The site on preprotein translocase G from Aeromonas poses a problem of mixed chemistry. It is mostly helical, with leucines, valines and prolines lying among polar and charged side chains. A binder has to cover the oily patches without stripping water from polar groups that it cannot partner.

Target sequence: MTITEQCIALAHHFRLGLHVESALLLPSVVEQALQALPPEQHRDAVTIVSALLACQERHDWLGLADWLAVEFATLLATLNNCSE

Starting antibody Fv: VH: EVQLLESGGGLVQPGGSLRLSCAASGFTFSSYAMSWVRQAPGKGLEWVSSISDDGSYTYYADSVKGRFTISRDNSKNTLYLQMNSLRAEDTAVYYCARDSSNDYGYYYAMDVWGQGTTVTVSS VL: QAVLTQPASLSASPGASASLTCTLRSGFIVWLLTIYWYQQKPGSPPQYLLRYGVLTPKQQGSGVPSRFSGSKDASANAGILLISGLQSEDEADYYCMILDGSTAVFGGGTKLTVL

The predicted pose of the binder on its target:
């Protein structure tokens, strides 16, 4: 599974209400996604990661899923997915 | 105890070829990506190549692209590096390293290293 | 310009602390990156020490003493390896590493001397 697909799958688990299990996986999925980003994308990634952390802090699991599946996955999809 | 053991190093002329092997034991080899890292005499560490757990993805440093080929045989718990068109700057100790897992777990990167095998390219 | 820059050498006294820096090239943001640290003693292969990531807990390598720790200095754009209570066996070369896409990038290494 590509890291983009992992982000989408994890967002689906958050939307299913599997919040505890999903929150335990979130750090490793985010870390792997960040490794895939070239330096020119780091500015955009700061915004996305900051939003994910803010959602987690306030227990906004659906907002977290949206940032993960839409914003983060879109950023990853605009890159060379073959080079992950 | 997790172990990696490299072999196949030696003396070779420029333009020659050599194949390195790395025998793995003490862990589920097919669950881990693997890497080759080299160190020229008196120099630092340089990543050479990596291969995914099932072998479907391979990656190379620019300095070796087109000349080196990484491969693995999961039935034999063995990692390989085929080195062609060798140059003097390829002279180094070559280390085999265990890389990351592809599951949702935490990443390890090069958490276990072999003893190294020495490649000398000279005319 | 090198992606990771480490000072070539560092000296410190037994019992003191050493702070080894690993500075990222402009364009990389250290807050986003996991920094991996390796120790290499003369005549031996490198050994994994620890990693220091974004959201993940610090992970110490097997058998690595707790006096080894990692951190980040965002203002300097650098990863830091802190070695407290220095002992003579800590004299070694130390390398930092990051994963940049599908490649691995090492720093040039720091030779730590314990006097």
């Amino acid at each position: 599974m590509t890291i983009t697909e992992q982000c989408i799958a994890l967002a689906h688990h958050f939307r299913l209400g599997l919040h505890v299990e999903s929150a335990l996986l979130l750090p490793s999925v985010v870390e792997q996604a960040l490794q895939a980003l070239p330096p020119e994308q780091h500015r955009d990634a700061v915004t996305i990661v900051s939003a994910l952390l803010a959602c987690q802090e306030r227990h906004d699991w659906l907002g977290l899923a949206d940032w993960l599946a839409v914003e983060f996955a879109t950023l990853l999809a605009t890159l060379n997915n073959c080079s992950e | 105890e997790v172990q990696l053991l490299e072999s196949g190093g030696g003396l070779v002329q420029p333009g020659g070829s050599l194949r390195l092997s790395c025998a793995a034991s003490g862990f589920t080899f097919s669950s881990y990506a693997m890497s080759w890292v080299r160190q020229a005499p008196g120099k630092g560490l340089e990543w050479v190549s990596s291969i995914s757990d099932d072998g479907s993805y391979t990656y190379y440093a620019d300095s070796v692209k087109g000349r080196f080929t990484i491969s693995r045989d999961n039935s034999k718990n063995t990692l390989y590096l085929q080195m062609n068109s060798l140059r003097a700057e390829d002279t180094a100790v070559y280390y085999c390293a265990r890389d990351s897992s592809n599951d949702y777990g935490y990443y390890y990167a090069m958490d276990v290293w072999g003893q190294g095998t020495t490649v000398t390219v000279s005319s | 310009q090198a992606v990771l820059t480490q000072p070539a050498s560092l000296s410190a006294s037994p019992g003191a602390s050493a702070s080894l820096t690993c500075t990222l090239r402009s364009g990389f943001i250290v807050w986003l990156l996991t920094i991996y640290w390796y120790q290499q003693k003369p005549g031996s292969p490198p050994q994994y020490l620890l990693r220091y990531g974004v959201l993940t807990p610090k992970q110490q390598g097997s058998g690595v003493p707790s006096r080894f720790s990692g951190s980040k200095d965002a203002s300097a754009n650098a990863g830091i390896l802190l070695i407290s209570g220095l002992q003579s066996e800590d004299e070694a070369d130390y390398y930092c590493m990051i994963l940049d896409g599908s490649t691995a990038v090492f720093g040039g290494g720091t030779k730590l001397t314990v006097l």

HC and LC denote the binder's heavy and light chains, each numbered sequentially. All structures and binding outcomes here are computed, and none is measured in a laboratory. Each design is built from the current lead and compared with it. The first lead is the starting Fv, which cannot be placed reliably on the target, so its contacts are unknown.

## Design 1

LC W31→G/T56→F removes an aromatic side chain from CDR-L1 and adds one to CDR-L2. How would you characterise the binding outcome?

Prediction: Impaired binding. The pose remains uncertain. Losing the indole, replacing a small hydroxyl-bearing residue with a bulky ring, or both could be responsible.

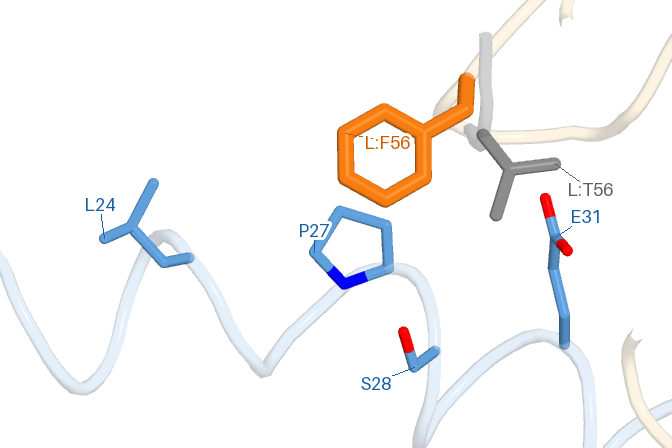
LC T56→F near target L24, P27, S28 and E31, with the old side chain gray, the new one orange and target residues blue. In every panel, a dashed line is a polar contact in that particular model; the description keeps to bonds found in a majority of the models.

## Design 2

What would you expect LC W31→V, alone in CDR-L1, to do to the strength of binding?

Prediction: Probably weaken it. No dependable pose emerges. Valine is still hydrophobic, which suggests that tryptophan's size or flat ring matters here.

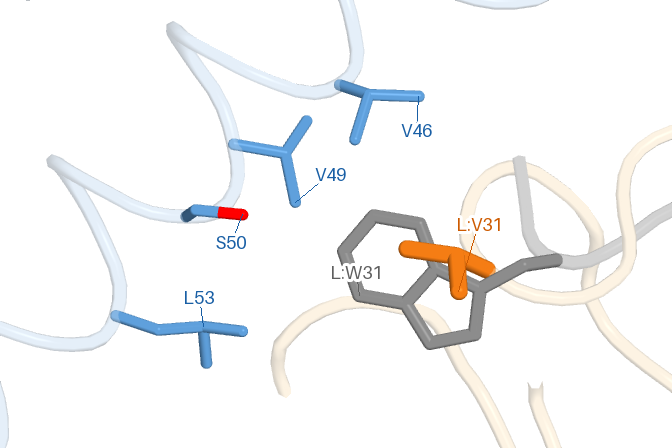
LC W31→V beside target V46, V49, S50 and L53.

## Design 3

HC Y59→S/LC R51→N trims a CDR-H2 aromatic and removes a framework charge. Does this variant bind better or worse than the current lead?

Prediction: Worse; computed binding drops. Either the ring or the positive charge may be missed, but paired substitutions and an unsettled pose leave this open.

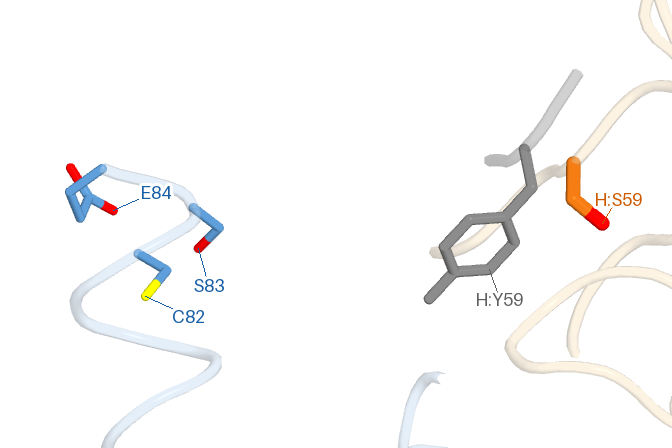
HC Y59→S with target C82, S83 and E84.

## Design 4

LC L99→N puts an amide in place of a CDR-L3 leucine. What is the effect on binding?

Prediction: Negative. Asparagine offers less hydrocarbon surface for packing, a plausible cost, although no contacts can be assigned.

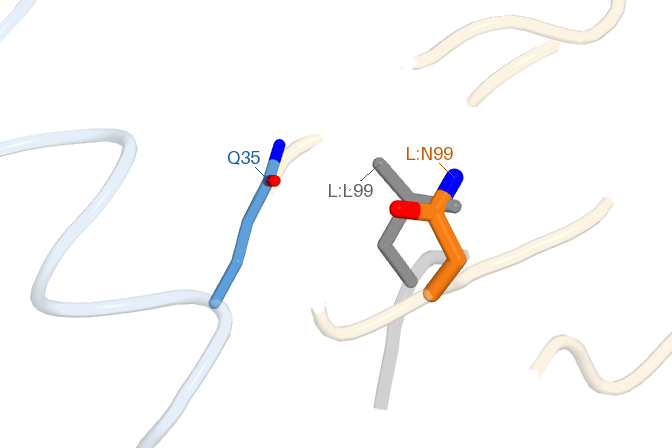
LC L99→N next to target Q35.

## Design 5

Is binding lost, gained or preserved with LC W31→I in CDR-L1?

Prediction: Binding declines. The placement is again unclear. Since neither isoleucine nor valine stands in for tryptophan, a broad aromatic surface seems more useful here than hydrophobicity alone.

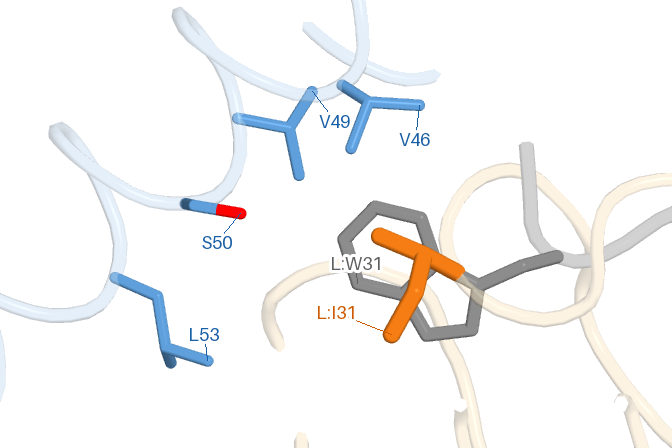
LC W31→I beside target V46, V49, S50 and L53.

## Design 6

LC R51→W exchanges the framework arginine for a large neutral ring. How well does the binder attach afterwards?

Prediction: It attaches less well. There is no trustworthy pose to inspect, but bulk apparently does not replace arginine's charge or hydrogen bonding.

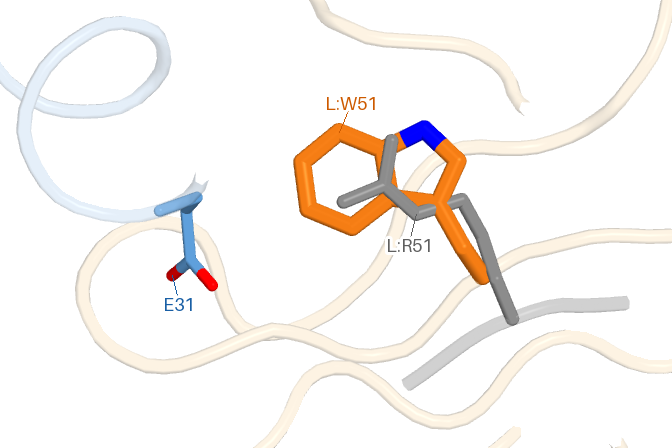
LC R51→W with target E31.

## Design 7

HC Y59→T/LC I29→Q shrinks the CDR-H2 tyrosine and makes a CDR-L1 position polar. What is the binding outcome?

Prediction: Impaired binding. Both substitutions give up nonpolar surface, which may be the cause. The geometry is unresolved, and neither can be blamed individually.

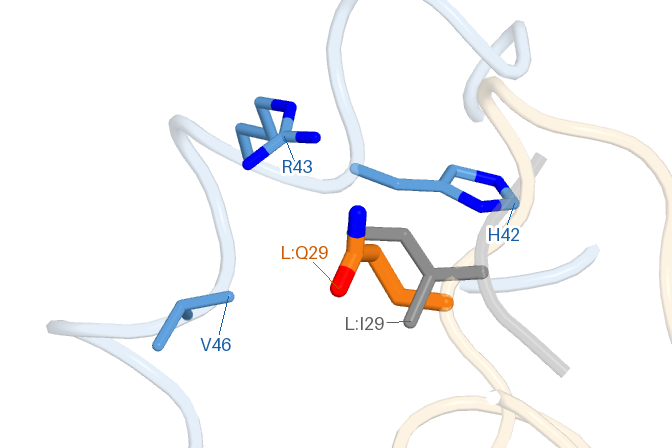
LC I29→Q near target H42, R43 and V46.

## Design 8

What, if anything, should the CDR-L1 pair LC I29→H/W31→G do to binding strength?

Prediction: Probably weaken it. Contacts remain unknown. The result fits the other replacements of LC W31, though histidine may carry its own cost.

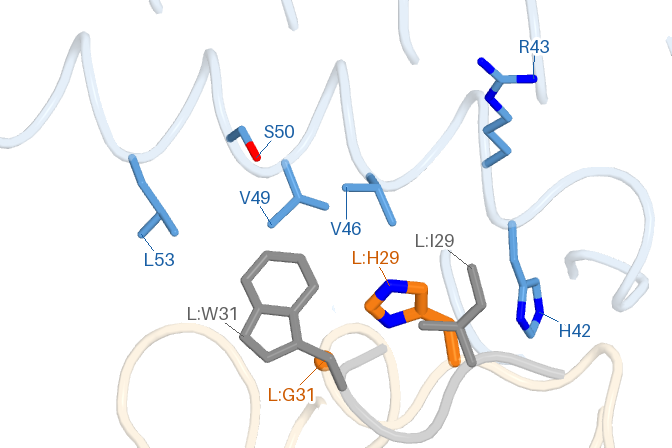
LC I29→H/W31→G with target H42, R43, V46, V49, S50 and L53.

## Design 9

Suppose you are considering ordering LC F28→L, an aromatic-to-aliphatic substitution in CDR-L1. Does it bind better or worse than the current lead?

Prediction: Worse, so the starting Fv is still the lead. The ring may supply a surface that leucine cannot, but no reliable pose confirms this.

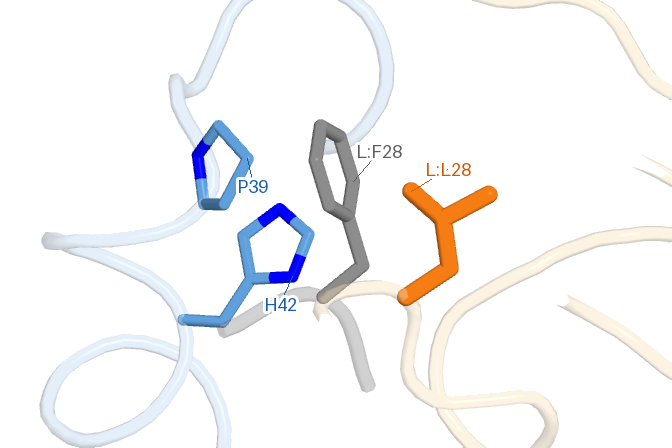
LC F28→L beside target P39 and H42.

## Design 10

LC L99→I replaces the CDR-L3 leucine with its isomer. What is the effect on binding?

Prediction: Positive, and this design becomes the current lead. The complex now has a well-defined pose, with LC I99 resting against target Q35. Branching closer to the backbone may improve the fit or steady the loop, although this contact alone does not explain the gain.

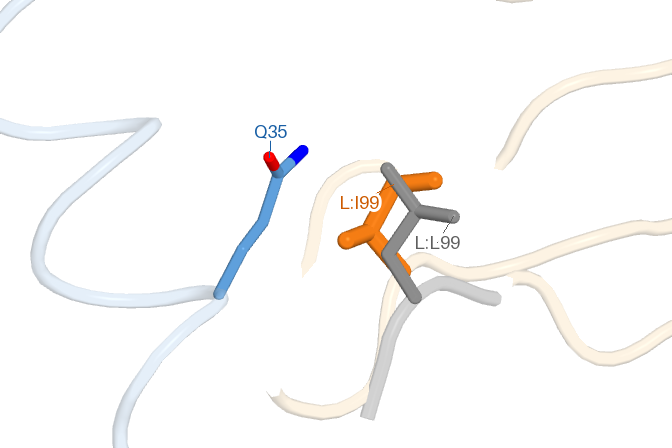
LC L99→I next to target Q35.

## Design 11

In the current lead, LC F28 of CDR-L1 lies against target P39 and H42. Is binding lost, gained or preserved with LC F28→Y?

Prediction: It is gained, and LC Y28 joins I99 in the lead. Tyrosine touches the same residues. Together with the leucine result, this suggests that an aromatic ring suits the proline and histidine rings opposite. The hydroxyl has no identified partner, so its advantage is unexplained.

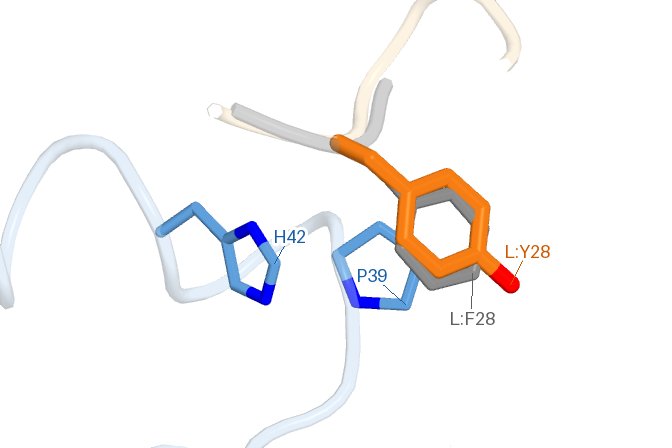
LC F28→Y beside target P39 and H42.

## Design 12

LC L33 in CDR-L1 touches target H42, while LC L55 in CDR-L2 nestles among target P27, V30 and L53. How well does the binder attach after LC L33→Y/L55→E?

Prediction: Far less well, and the lead is unchanged. The variant no longer settles into a credible pose. Pressing a carboxylate into a nonpolar patch is a likely cause, but the larger tyrosine could also crowd its surroundings.

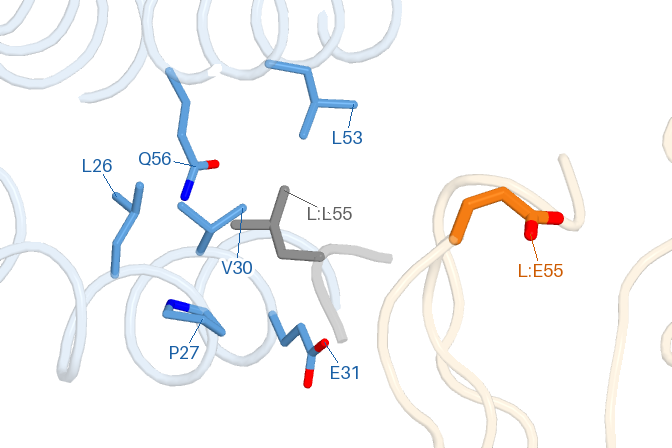
LC L55→E laid onto the earlier design's pose, with target L26, P27, V30, E31, L53 and Q56.

## Design 13

LC L32 in CDR-L1 contacts target L34, H42, A45, V46 and V49. LC G101 in CDR-L3 shares a backbone hydrogen bond with target Q35. How would you characterise the outcome of LC L32→V/G101→N?

Prediction: Greatly improved binding, and both substitutions pass into the lead. LC V32 no longer reaches target V49 but keeps the other contacts. LC N101 retains the bond to target Q35, adds a backbone-to-backbone bond with L37 and leans on P38. Neighbouring LC S102 also gains a main-chain bond to target Q35.

Asparagine may hold CDR-L3 in a shape that pairs with the end of the target helix, and the smaller valine may let the loops seat better. Neither is tested alone, so the credit belongs to the pair.

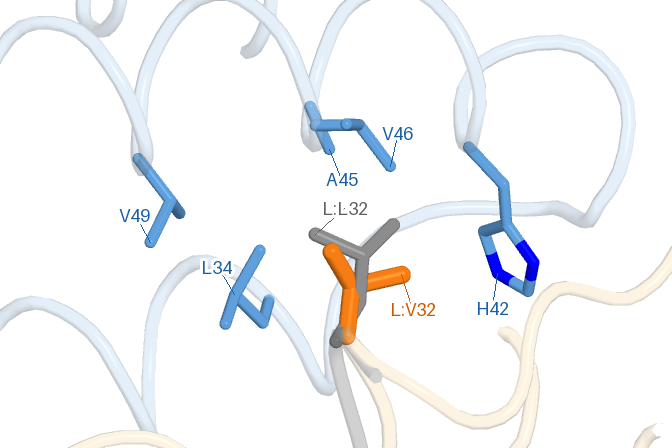
LC L32→V among target L34, H42, A45, V46 and V49.

## Design 14

LC I99 in CDR-L3 rests against target Q35. What would you expect LC I99→K to do to binding strength?

Prediction: Probably nothing, so the lead keeps isoleucine. Lysine also lies against target Q35, and HC Y104 picks up a contact with target L24. Lysine's long hydrocarbon stem may provide packing that the short asparagine cannot.

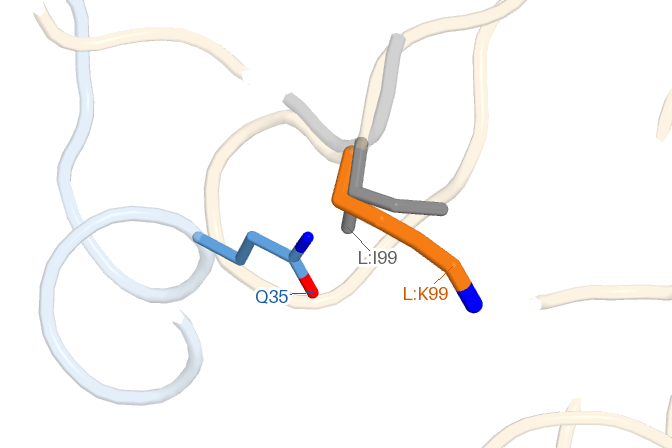
LC I99→K next to target Q35.

## Design 15

LC Y36 in CDR-L1 hydrogen-bonds to target Q35. Would LC Y36→S bind better or worse than the current lead?

Prediction: Neither; it is about the same, and tyrosine stays. Serine makes no lasting contact with the target. The lost bond seems to contribute little, perhaps because water can satisfy the glutamine instead.

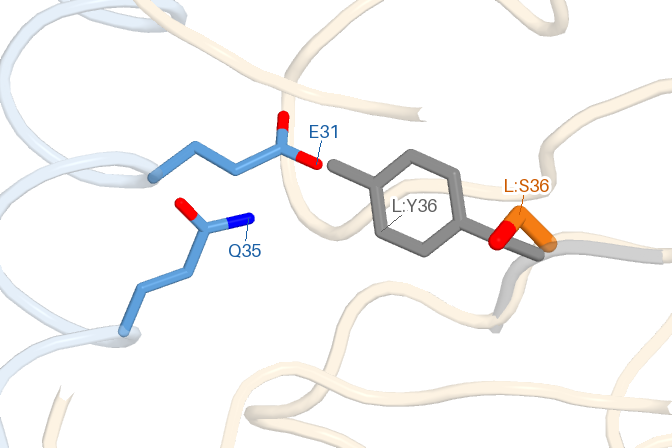
LC Y36→S near target E31 and Q35.

## Design 16

LC S102 in CDR-L3 bonds to target Q35, backbone to backbone. What is the effect of LC S102→G?

Prediction: Neutral, and the lead retains serine. Glycine makes the same hydrogen bond, which probably explains why the side chain is dispensable.

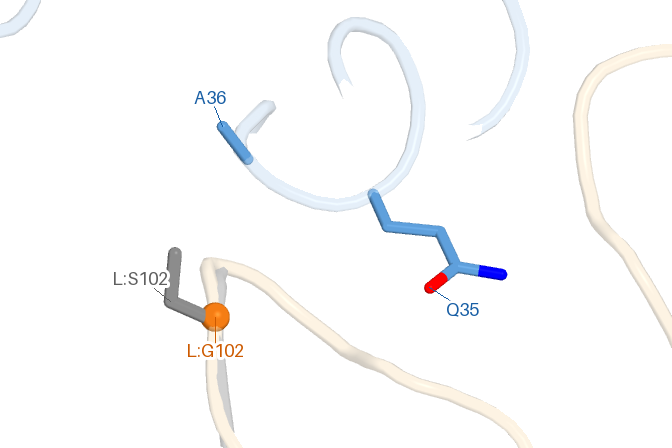
LC S102→G beside target Q35 and A36.

## Design 17

LC V32 in CDR-L1 sits against target L34, H42, A45 and V46. Is binding lost, gained or preserved with LC V32→P?

Prediction: Binding declines sharply, and valine stays. The binder can no longer be placed with confidence. Unlike leucine and valine, proline restricts the backbone and lacks an amide hydrogen, so it may distort a loop that supplies much of the interface.

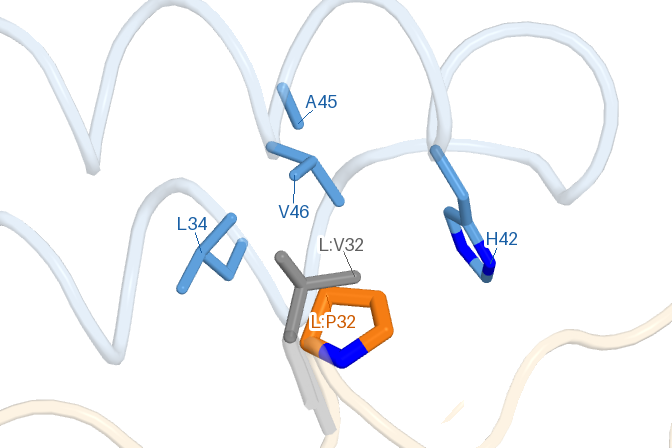
LC V32→P among target L34, H42, A45 and V46.

## What the target asks of a binder

The best design overall is Design 13, carrying LC F28→Y/L32→V/L99→I/G101→N. It has a confidently modelled interface and is predicted to bind far better than the start.

Final sequence: VH: EVQLLESGGGLVQPGGSLRLSCAASGFTFSSYAMSWVRQAPGKGLEWVSSISDDGSYTYYADSVKGRFTISRDNSKNTLYLQMNSLRAEDTAVYYCARDSSNDYGYYYAMDVWGQGTTVTVSS VL: QAVLTQPASLSASPGASASLTCTLRSGYIVWVLTIYWYQQKPGSPPQYLLRYGVLTPKQQGSGVPSRFSGSKDASANAGILLISGLQSEDEADYYCMIIDNSTAVFGGGTKLTVL

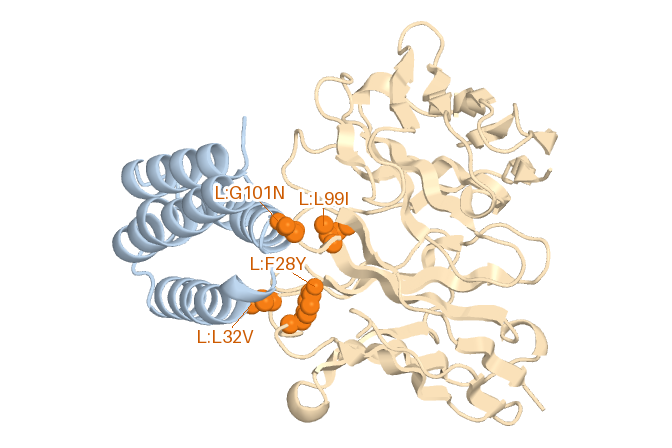
The whole final complex, with the target pale blue, the binder pale orange and side chains that differ from the start as orange spheres.

The light chain carries most of the modelled interface, with HC Y106 adding a contact to target S28. In CDR-L1, the predictions favor an aromatic at LC 28, preferably tyrosine, against target P39 and H42, and tryptophan at LC 31 across target V46, V49 and L53. Aliphatic residues extend this cover: LC I29 meets target H42, R43 and V46, and LC L55 meets target P27, V30 and L53. Both are varied only in pairs, so their individual importance is less certain.

Among the polar contacts, target E31 takes a salt bridge from LC R51 and hydrogen bonds from LC T34 and T56, which may explain the preference for arginine. CDR-L3 pairs with the target backbone at Q35 and L37, an arrangement favored with LC V32 and N101 together. LC 99 accepts isoleucine or lysine, while LC 36 and 102 tolerate smaller residues.

The predictions argue against aliphatic replacements for the rings at LC 28 and 31, loss of the charge at LC 51, asparagine at LC 99 and, most strongly, proline at LC 32 or the combination of LC Y33 and E55.